# Tuning a nanobody against an NlpC/P60 domain-containing protein

Target, an NlpC/P60 domain-containing protein: MKVTKQIKTEIKIFKLIKTAKGLIGTPYKYGAKTEEAPRFFDCSLFTQYVFKQVGVKLPRTAIEQAMNGEKIALNKIKEGDIIFLKGKIGRYNKYFPDGIGHAGIYIGGNKIIHAEGRRISDDRKDIYNPKLIMETGRVVIEDLNKFIKKRKPLIVIKRYVD

Starting nanobody, numbered sequentially rather than by an antibody scheme: QLQLVESGGGLVQAGGSLRLSCTASGSLGNAGWFRQGPGKEREFVAYIERSGDFTYYADSVKGRFTISRDNAKNTLYLQMNSLKSEDTAVYYCAAADIYRPPDDDVWGKGTRVTVSS

Computed backbone of the complex, before any changes:
Amino acid sequence: MKVTKQIKTEIKIFKLIKTAKGLIGTPYKYGAKTEEAPRFFDCSLFTQYVFKQVGVKLPRTAIEQAMNGEKIALNKIKEGDIIFLKGKIGRYNKYFPDGIGHAGIYIGGNKIIHAEGRRISDDRKDIYNPKLIMETGRVVIEDLNKFIKKRKPLIVIKRYVD
Amino acid sequence: QLQLVESGGGLVQAGGSLRLSCTASGSLGNAGWFRQGPGKEREFVAYIERSGDFTYYADSVKGRFTISRDNAKNTLYLQMNSLKSEDTAVYYCAAADIYRPPDDDVWGKGTRVTVSS
């Protein structure tokens, strides 16, 4: 059972990453509805869809996803972990008062895969204007350090596959 | 209760090929092959989902071994090509019973493969 459990976890992680990479280029749509996957993603619909393919049911929003899973320190991050960041547009609650506006999947090699939204303006007065969020974004791979820097602070890292 | 029986083992020269079968008494869930070499611990070889659409291989066999299944016959296969002496082992099939919890895998008794140089 011990070696079998480790292999089952490894297989799930491999399938998760393969699924995520197969979605590179899929268009970003802020607030995409569940039935629009896999034609469109926002950050948390992407994580939800990918994890569903390996039997892990995540809630729809990034902040709800962050309420679950095992908390992981950054120096212990492994393939398949989800990184949650404040970003620019997000939700907050009493558990995450700084807010969570973005999420991405760590795929090893200092790389993150995520559905990245593109904006017309990064001006603070404009960041909540839905007409200024361009739907030209897509699922991409990004360097981990750049991913965190653009969307800081890092709020929490979570593991769902064990 | 689900029962698994491996067959197709035998003696083969290095560079040769061998095909293993695993016949189940009923429907198989996700399934795989494992092996145990002389003086070694059991190790993973290959995995296939119930649908057949996803496979995964240990690095040591990737490109040489192919797992497949025939759900109509409740049978799992392992095609082994370009065999090496390191492949000498008892080969076991394992599968989930679709009527039981997914962590409760069933194992066969194994079939011996000997690769001679």
């Amino acid at each position: 059972m011990k070696v079998t459990k480790q292999i089952k976890t490894e297989i799930k992680i491999f399938k998760l990453i393969k699924t995520a990479k197969g979605l590179i280029g899929t268009p970003y749509k802020y607030g995409a509805k569940t039935e629009e996957a896999p034609r469109f993603f926002d950050c948390s619909l992407f994580t939800q869809y990918v994890f569903k393919q390996v039997g892990v049911k995540l809630p729809r929003t990034a902040i709800e996803q962050a309420m679950n899973g095992e908390k992981i320190a950054l120096n212990k991050i492994k393939e398949g972990d989800i990184i949650f960041l404040k970003g620019k547009i997000g939700r907050y609650n009493k558990y995450f008062p700084d807010g969570i506006g973005h999420a991405g999947i760590y795929i090893g090699g200092n790389k993150i895969i995520h559905a990245e939204g593109r904006r017309i303006s990064d001006d603070r007065k404009d960041i909540y204007n839905p007409k200024l969020i361009m739907e030209t974004g897509r699922v991409v791979i990004e360097d981990l350090n750049k991913f965190i820097k653009k969307r800081k602070p890092l709020i929490v890292i979570k593991r769902y596959v064990d | 209760q689900l029962q698994l029986v491996e067959s197709g083992g035998g003696l083969v020269q290095a560079g040769g090929s061998l095909r293993l079968s695993c016949t189940a008494s009923g429907s198989l869930g996700n399934a795989g092959w494992f092996r145990q070499g002389p003086g070694k611990e059991r190790e993973f070889v290959a995995y296939i989902e119930r649908s057949g659409d996803f496979t995964y291989y240990a690095d040591s066999v990737k490109g040489r071994f192919t797992i497949s299944r025939d759900n109509a016959k409740n049978t799992l296969y392992l095609q082994m090509n370009s065999l090496k002496s390191e492949d000498t082992a008892v080969y076991y099939c394992a599968a989930a019973d679709i009527y039981r919890p997914p962590d409760d895998d069933v194992w066969g008794k194994g079939t011996r493969v000997t690769v001679s140089s």

Every structure and effect on binding described here is a computed prediction, not a measurement.

## The framework face and nearby loops

Step 1. True or false: the binder mutation Y47->F strengthens binding to the target.

Prediction: False; binding gets much weaker. Y47 rests against I11 on a target helix. Phenylalanine keeps the ring and drops only the hydroxyl, yet the variant cannot be placed reliably on the target. The contact with I11 does not explain so large a loss.

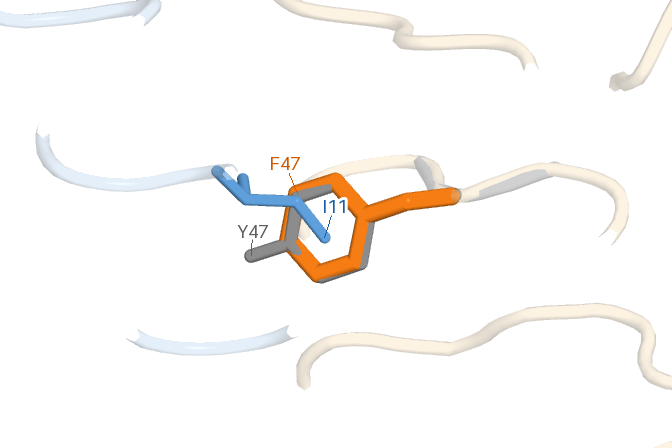
Y47->F overlaid on the earlier pose beside target I11, with the old side chain gray, the new one orange and target residues blue. In every panel, a dashed line is a polar contact in that particular model; the description keeps to bonds found in a majority of the models.

Step 2. Is it correct to say that R100->K outperforms the working design, which is still the starting nanobody?

Prediction: Incorrect; performance is on par. Both side chains are positively charged, and neither makes a lasting contact with the target from this loop position.

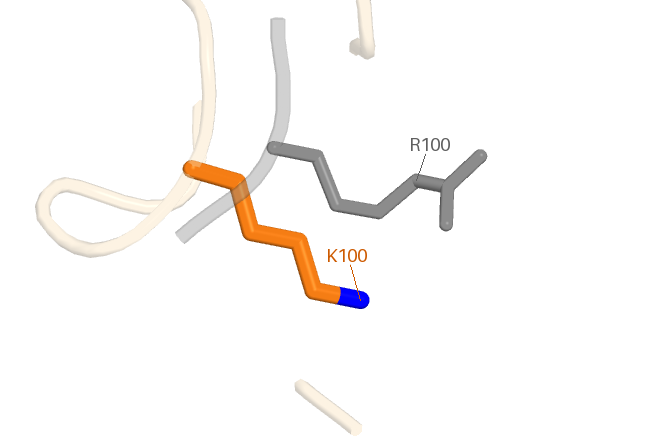
A close-up of R100->K on the binder.

Step 3. Does E49->M/S51->G/A96->L weaken binding?

Prediction: No, it strengthens it. M49 gives up a salt bridge to target K15 but still lies against it, and position 51 has no stable contact in either form. L96 reaches target K8, which alanine did not, plausibly because a longer nonpolar side chain can meet the lysine's hydrocarbon stem.

The binder also shifts, bringing its F34 against target T4 and I7 and giving its D97 a backbone hydrogen bond to target K8. No single mutation can take the credit here, and all three enter the working design.

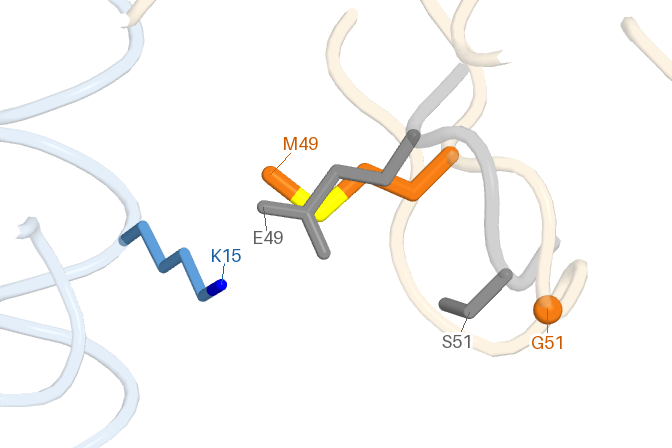
E49->M and S51->G, shown with target K15.

Step 4. Does Y47->F/Y56->L/Y99->F enhance binding?

Prediction: No, it reduces binding. F47 still meets target I11. L56 loses the tyrosine's hydrogen bond to target E10 and its packing on E10 and F14, and only grazes I7 and I11. F99 stays against target V54 and G55 but loses hydrogen bonds to K15 and the Q53 backbone.

Binder F44 also leaves target I11. Together, these losses seem to outweigh new contacts with target V3 and T4.

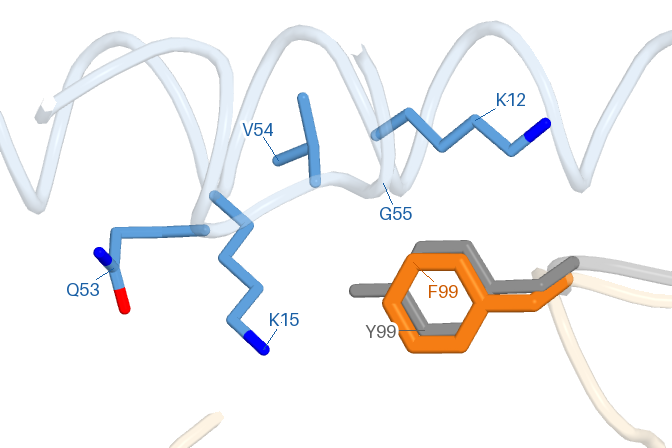
Y99->F among target K12, K15, Q53, V54 and G55.

Step 5. Does M49->E reduce the binder's affinity for the target?

Prediction: No, affinity seems to increase. Methionine only leaned on target K15, whereas glutamate restores the salt bridge, so charge pairing appears to suit this site better. This suggests that step 3 succeeded despite its methionine. E49 returns to the working design, alongside G51 and L96.

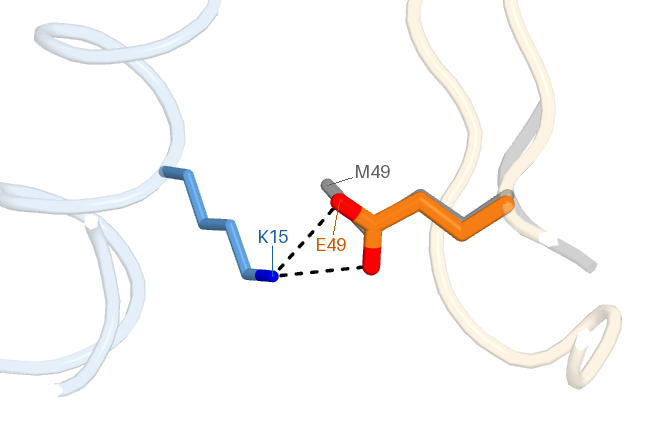
M49->E next to target K15.

## The long loop and the aromatic patch

Step 6. True or false: P101->R, in the binder's long CDR3 loop, strengthens binding.

Prediction: False; binding is essentially unchanged. P101 makes a backbone hydrogen bond to target K8, which arginine only brushes. Binder P102 also loses touch with target T4, and both losses appear tolerable.

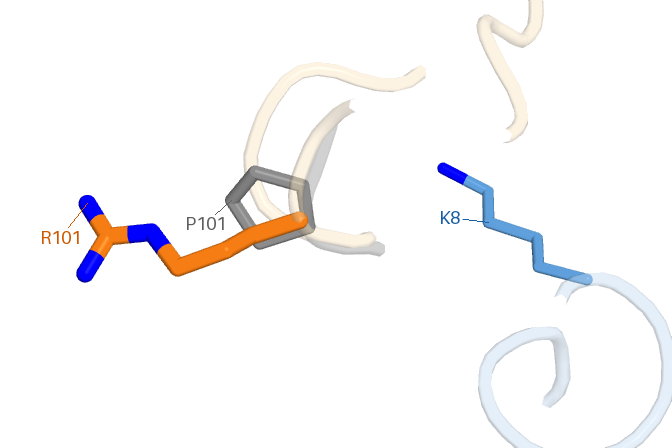
P101->R beside target K8.

Step 7. Is it correct to say that D103->E binds better than the working design?

Prediction: Incorrect; the two are on par. Glutamate carries the same negative charge one carbon farther out, but neither residue engages the target consistently.

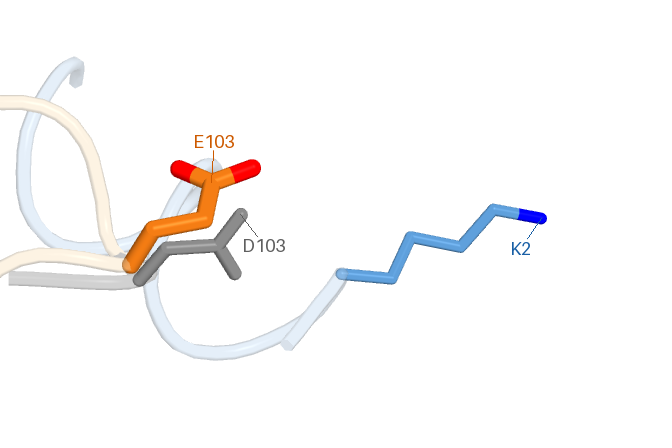
D103->E, shown with target K2.

Step 8. Does Y47->W/F54->W/Y56->F weaken binding?

Prediction: Yes, it does. W47 keeps its contact with target I11, while W54 loses I11 but still covers target F14, K15 and K18. F56 packs along the helix but has no hydroxyl to bond with target E10, and binder P102 leaves target T4. The missing hydrogen bond or the bulkier rings could be responsible; this step cannot separate them.

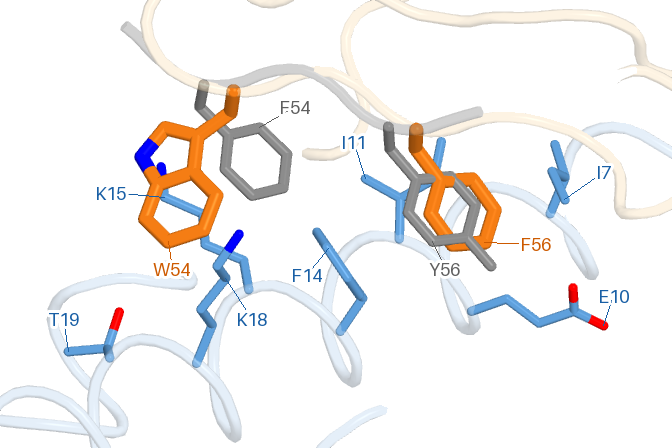
Y56->F and F54->W with target I7, E10, I11, F14, K15, K18 and T19.

Step 9. Does P101->S enhance binding to the target?

Prediction: No, binding is unaltered. Serine makes the same backbone hydrogen bond to target K8 as proline. A bond through the main chain can survive a side-chain swap, and the proline ring seems unnecessary here.

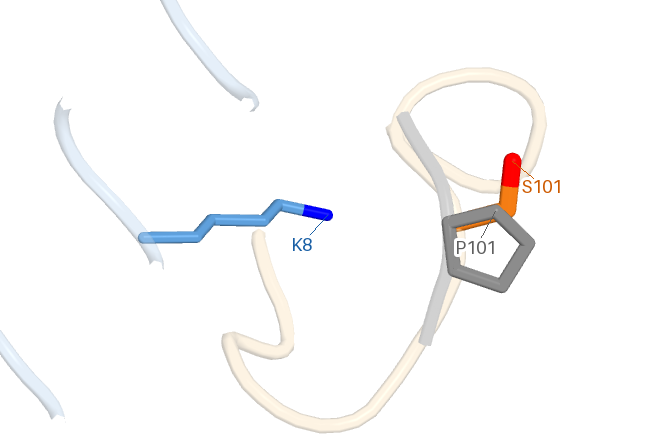
P101->S next to target K8.

Step 10. Does Y56->D reduce the binder's affinity?

Prediction: Yes, affinity seems to fall sharply. Y56 lies across target E10, I11 and F14 and hydrogen-bonds to E10; with aspartate, no dependable binding arrangement emerges. A likely reason is that the short acid cannot cover the nonpolar surface and would bring a negative charge near the target's glutamate.

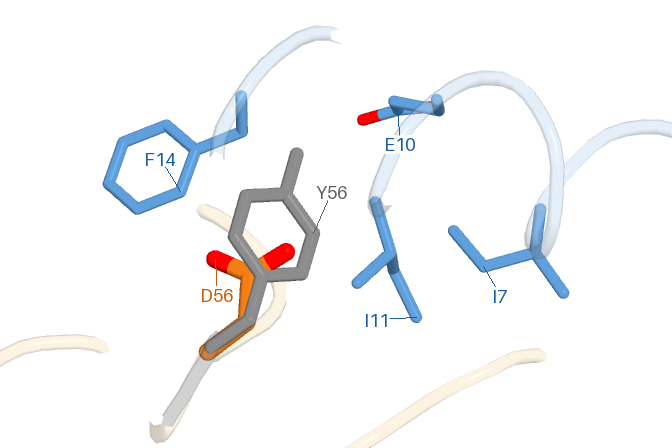
Y56->D overlaid on the earlier pose, with target I7, E10, I11 and F14.

## Around target K8, I11 and K12

Step 11. True or false: Y47->A/I98->A/D103->G strengthens binding.

Prediction: False; binding gets far weaker. Binder I98 nestles among target K8, I11 and K12, with a backbone hydrogen bond to K12, whereas A98 scarcely reaches K12. A47 loses target I11 and only skims I7, and position 103 stays unengaged.

Binder E49 loses its salt bridge, and F44 and F54 lose some packing. New contacts, including a salt bridge from binder D53 to target K18, do not compensate. Removing two large side chains probably leaves the helix poorly covered.

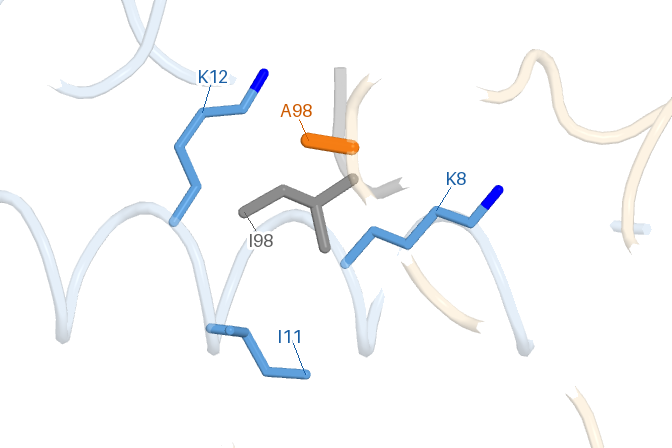
I98->A with target K8, I11 and K12.

Step 12. Is it correct to say that Y56->K/L96->I/I98->T outperforms the working design?

Prediction: Incorrect; it underperforms by a wide margin. K56 touches target I11 and F14 but, despite its positive charge, does not pair with E10. I96, branched closer to the backbone than leucine, hardly reaches target K8. T98 keeps the isoleucine's contacts, though neighboring Y99 loses its hydrogen bond to target K15. Any of the three mutations may contribute.

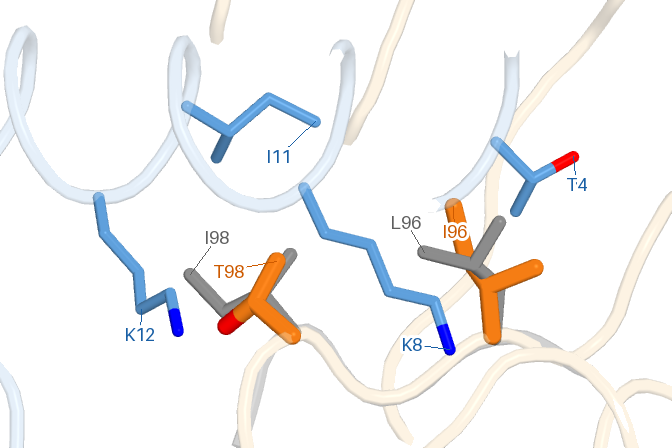
I98->T and L96->I with target T4, K8, I11 and K12.

Step 13. Does L96->A/P102->G/D103->E weaken binding?

Prediction: Yes, greatly. A96 lets go of target K8, G102 lets go of target T4 and K5, and E103 has no lasting partner. The binder shifts: its F34 leaves target I7, and its D97 and I98 lose contacts with target K8, although its D104 gains a salt bridge to target K2. Since D103->E was neutral alone, suspicion falls on the other two mutations.

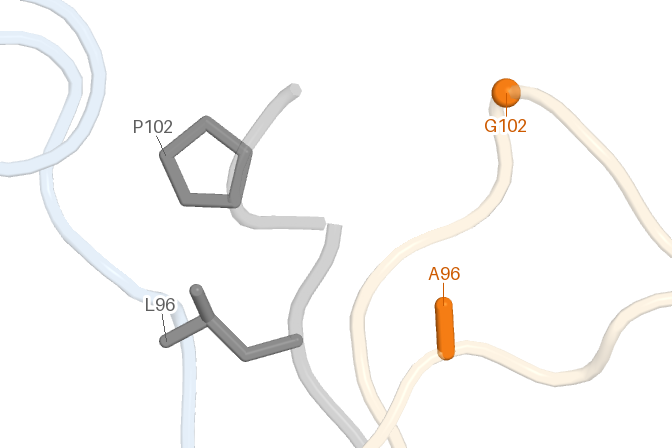
P102->G and L96->A, with the old binder overlaid on the new pose.

Step 14. Does F54->W/I98->Q/P102->N enhance binding?

Prediction: No, it reduces binding severely. Q98 keeps none of the isoleucine's contacts, W54 holds target K15 and K18 but loses I11 and F14, and N102 touches target M1 instead of T4 and K5. Binder Y99 also loses its hydrogen bonds. Polar glutamine may be a poor fit for the nonpolar surface under position 98, though its effect is not isolated.

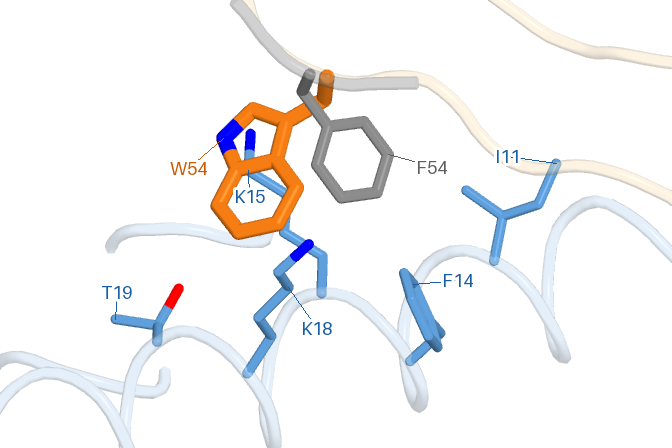
F54->W with target I11, F14, K15, K18 and T19.

## Along the target helix, from T4 to K18

Step 15. Does P102->G alone reduce the binder's affinity?

Prediction: No, affinity seems steady. Glycine gives up the packing on target T4 and K5 and only grazes K8. Hydrogen bonds from binder Y99 to target Q53 and from binder P101 to target K8 also disappear, at little apparent cost. That leaves L96->A as the likeliest cause of the drop in step 13, although the mutations could act jointly.

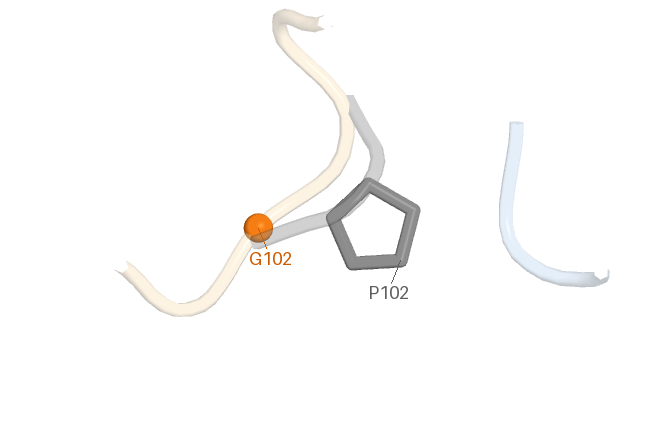
P102->G, with the old binder superimposed on the new pose.

Step 16. True or false: F54->L strengthens binding.

Prediction: False; binding stays about the same. Leucine retains target F14 and K15 while losing I11 and K18, and binder R42 picks up target M1. A smaller nonpolar side chain seems sufficient here, but the working design keeps F54.

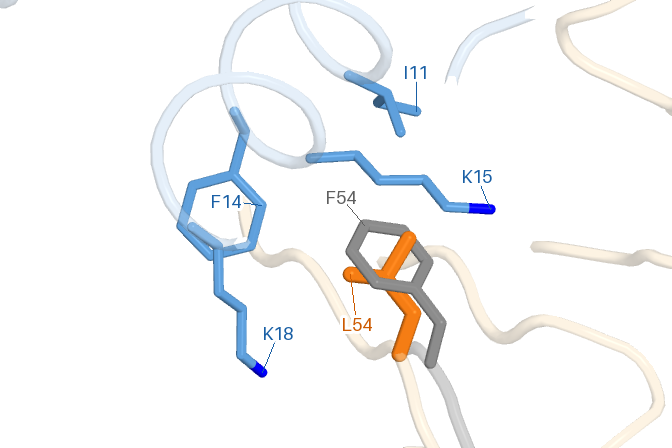
F54->L beside target I11, F14, K15 and K18.

Step 17. Is it correct to say that Y56->S/L96->Y/D103->Y binds better than the working design?

Prediction: Incorrect; it falls far short. No trustworthy complex emerges, so the new contacts are unknown. Serine is probably too small to replace tyrosine across target E10, I11 and F14, and Y96 might crowd target K8. The part played by Y103 is unclear.

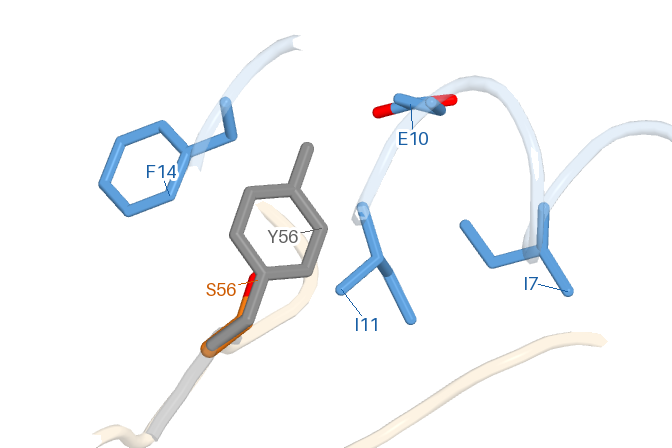
Y56->S overlaid on the earlier pose, with target I7, E10, I11 and F14.

Step 18. Does R100->N weaken binding?

Prediction: No, binding looks unaffected. In the working design, R100 hydrogen-bonds to target K8 through its backbone, and asparagine does the same. Neither the length nor the charge of the side chain appears to matter much.

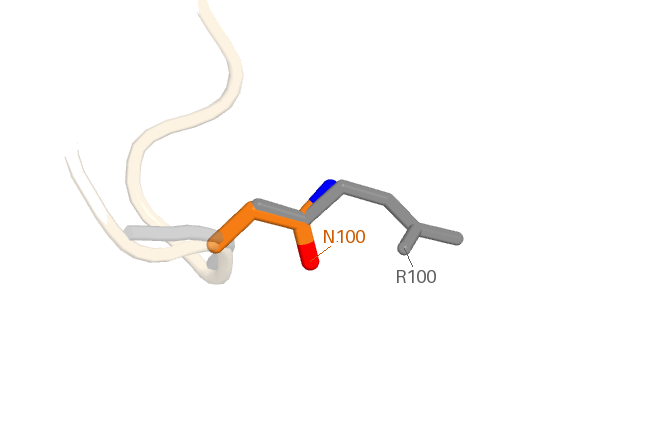
A close-up of R100->N on the binder.

## What the target asks of a binder

The best design overall comes from step 5. It differs from the start only by S51->G/A96->L and is predicted to bind far better, with a confidently modelled interface.

Its sequence: QLQLVESGGGLVQAGGSLRLSCTASGSLGNAGWFRQGPGKEREFVAYIERGGDFTYYADSVKGRFTISRDNAKNTLYLQMNSLKSEDTAVYYCAALDIYRPPDDDVWGKGTRVTVSS

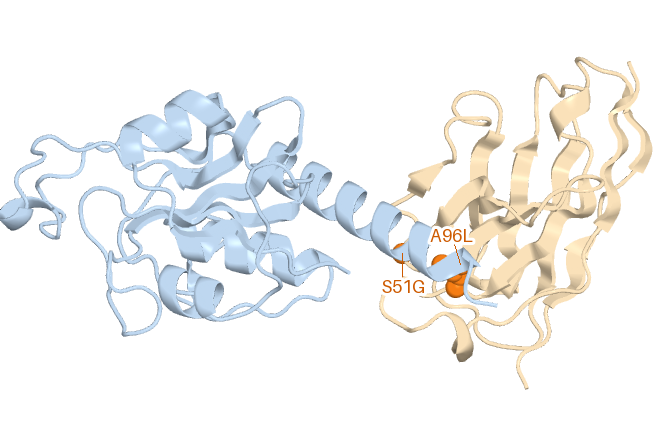
The final complex, with the target pale blue, the binder pale orange and the changes S51->G/A96->L as orange spheres.

The predictions favor a nonpolar surface laid along target I7, I11 and F14, supplied by binder F34, F44, Y47, F54, Y56 and I98. Tyrosine is preferred at binder position 56, where it combines packing with a hydrogen bond to target E10. Every variant replacing Y47, Y56 or I98 fared worse, although I98 was never changed alone. Position 54 accepts phenylalanine or leucine, while tryptophan appeared only in poorer combinations.

Around the target's lysines, the predictions favor both packing and polar partners. Target K8 is met by binder L96, a salt bridge from D105 and the loop's backbone. Target K15 is met by binder E49, preferred over methionine, and by a hydrogen bond from Y99. Binder G51 is retained, but its own contribution is unknown.

Binder positions 100 to 103 tolerated each single substitution tried, with no predicted gain. The predictions argue against an acid at 56 or dropping the hydroxyl at 47 and, more tentatively, against shrinking or reshaping L96 and making I98 small or polar.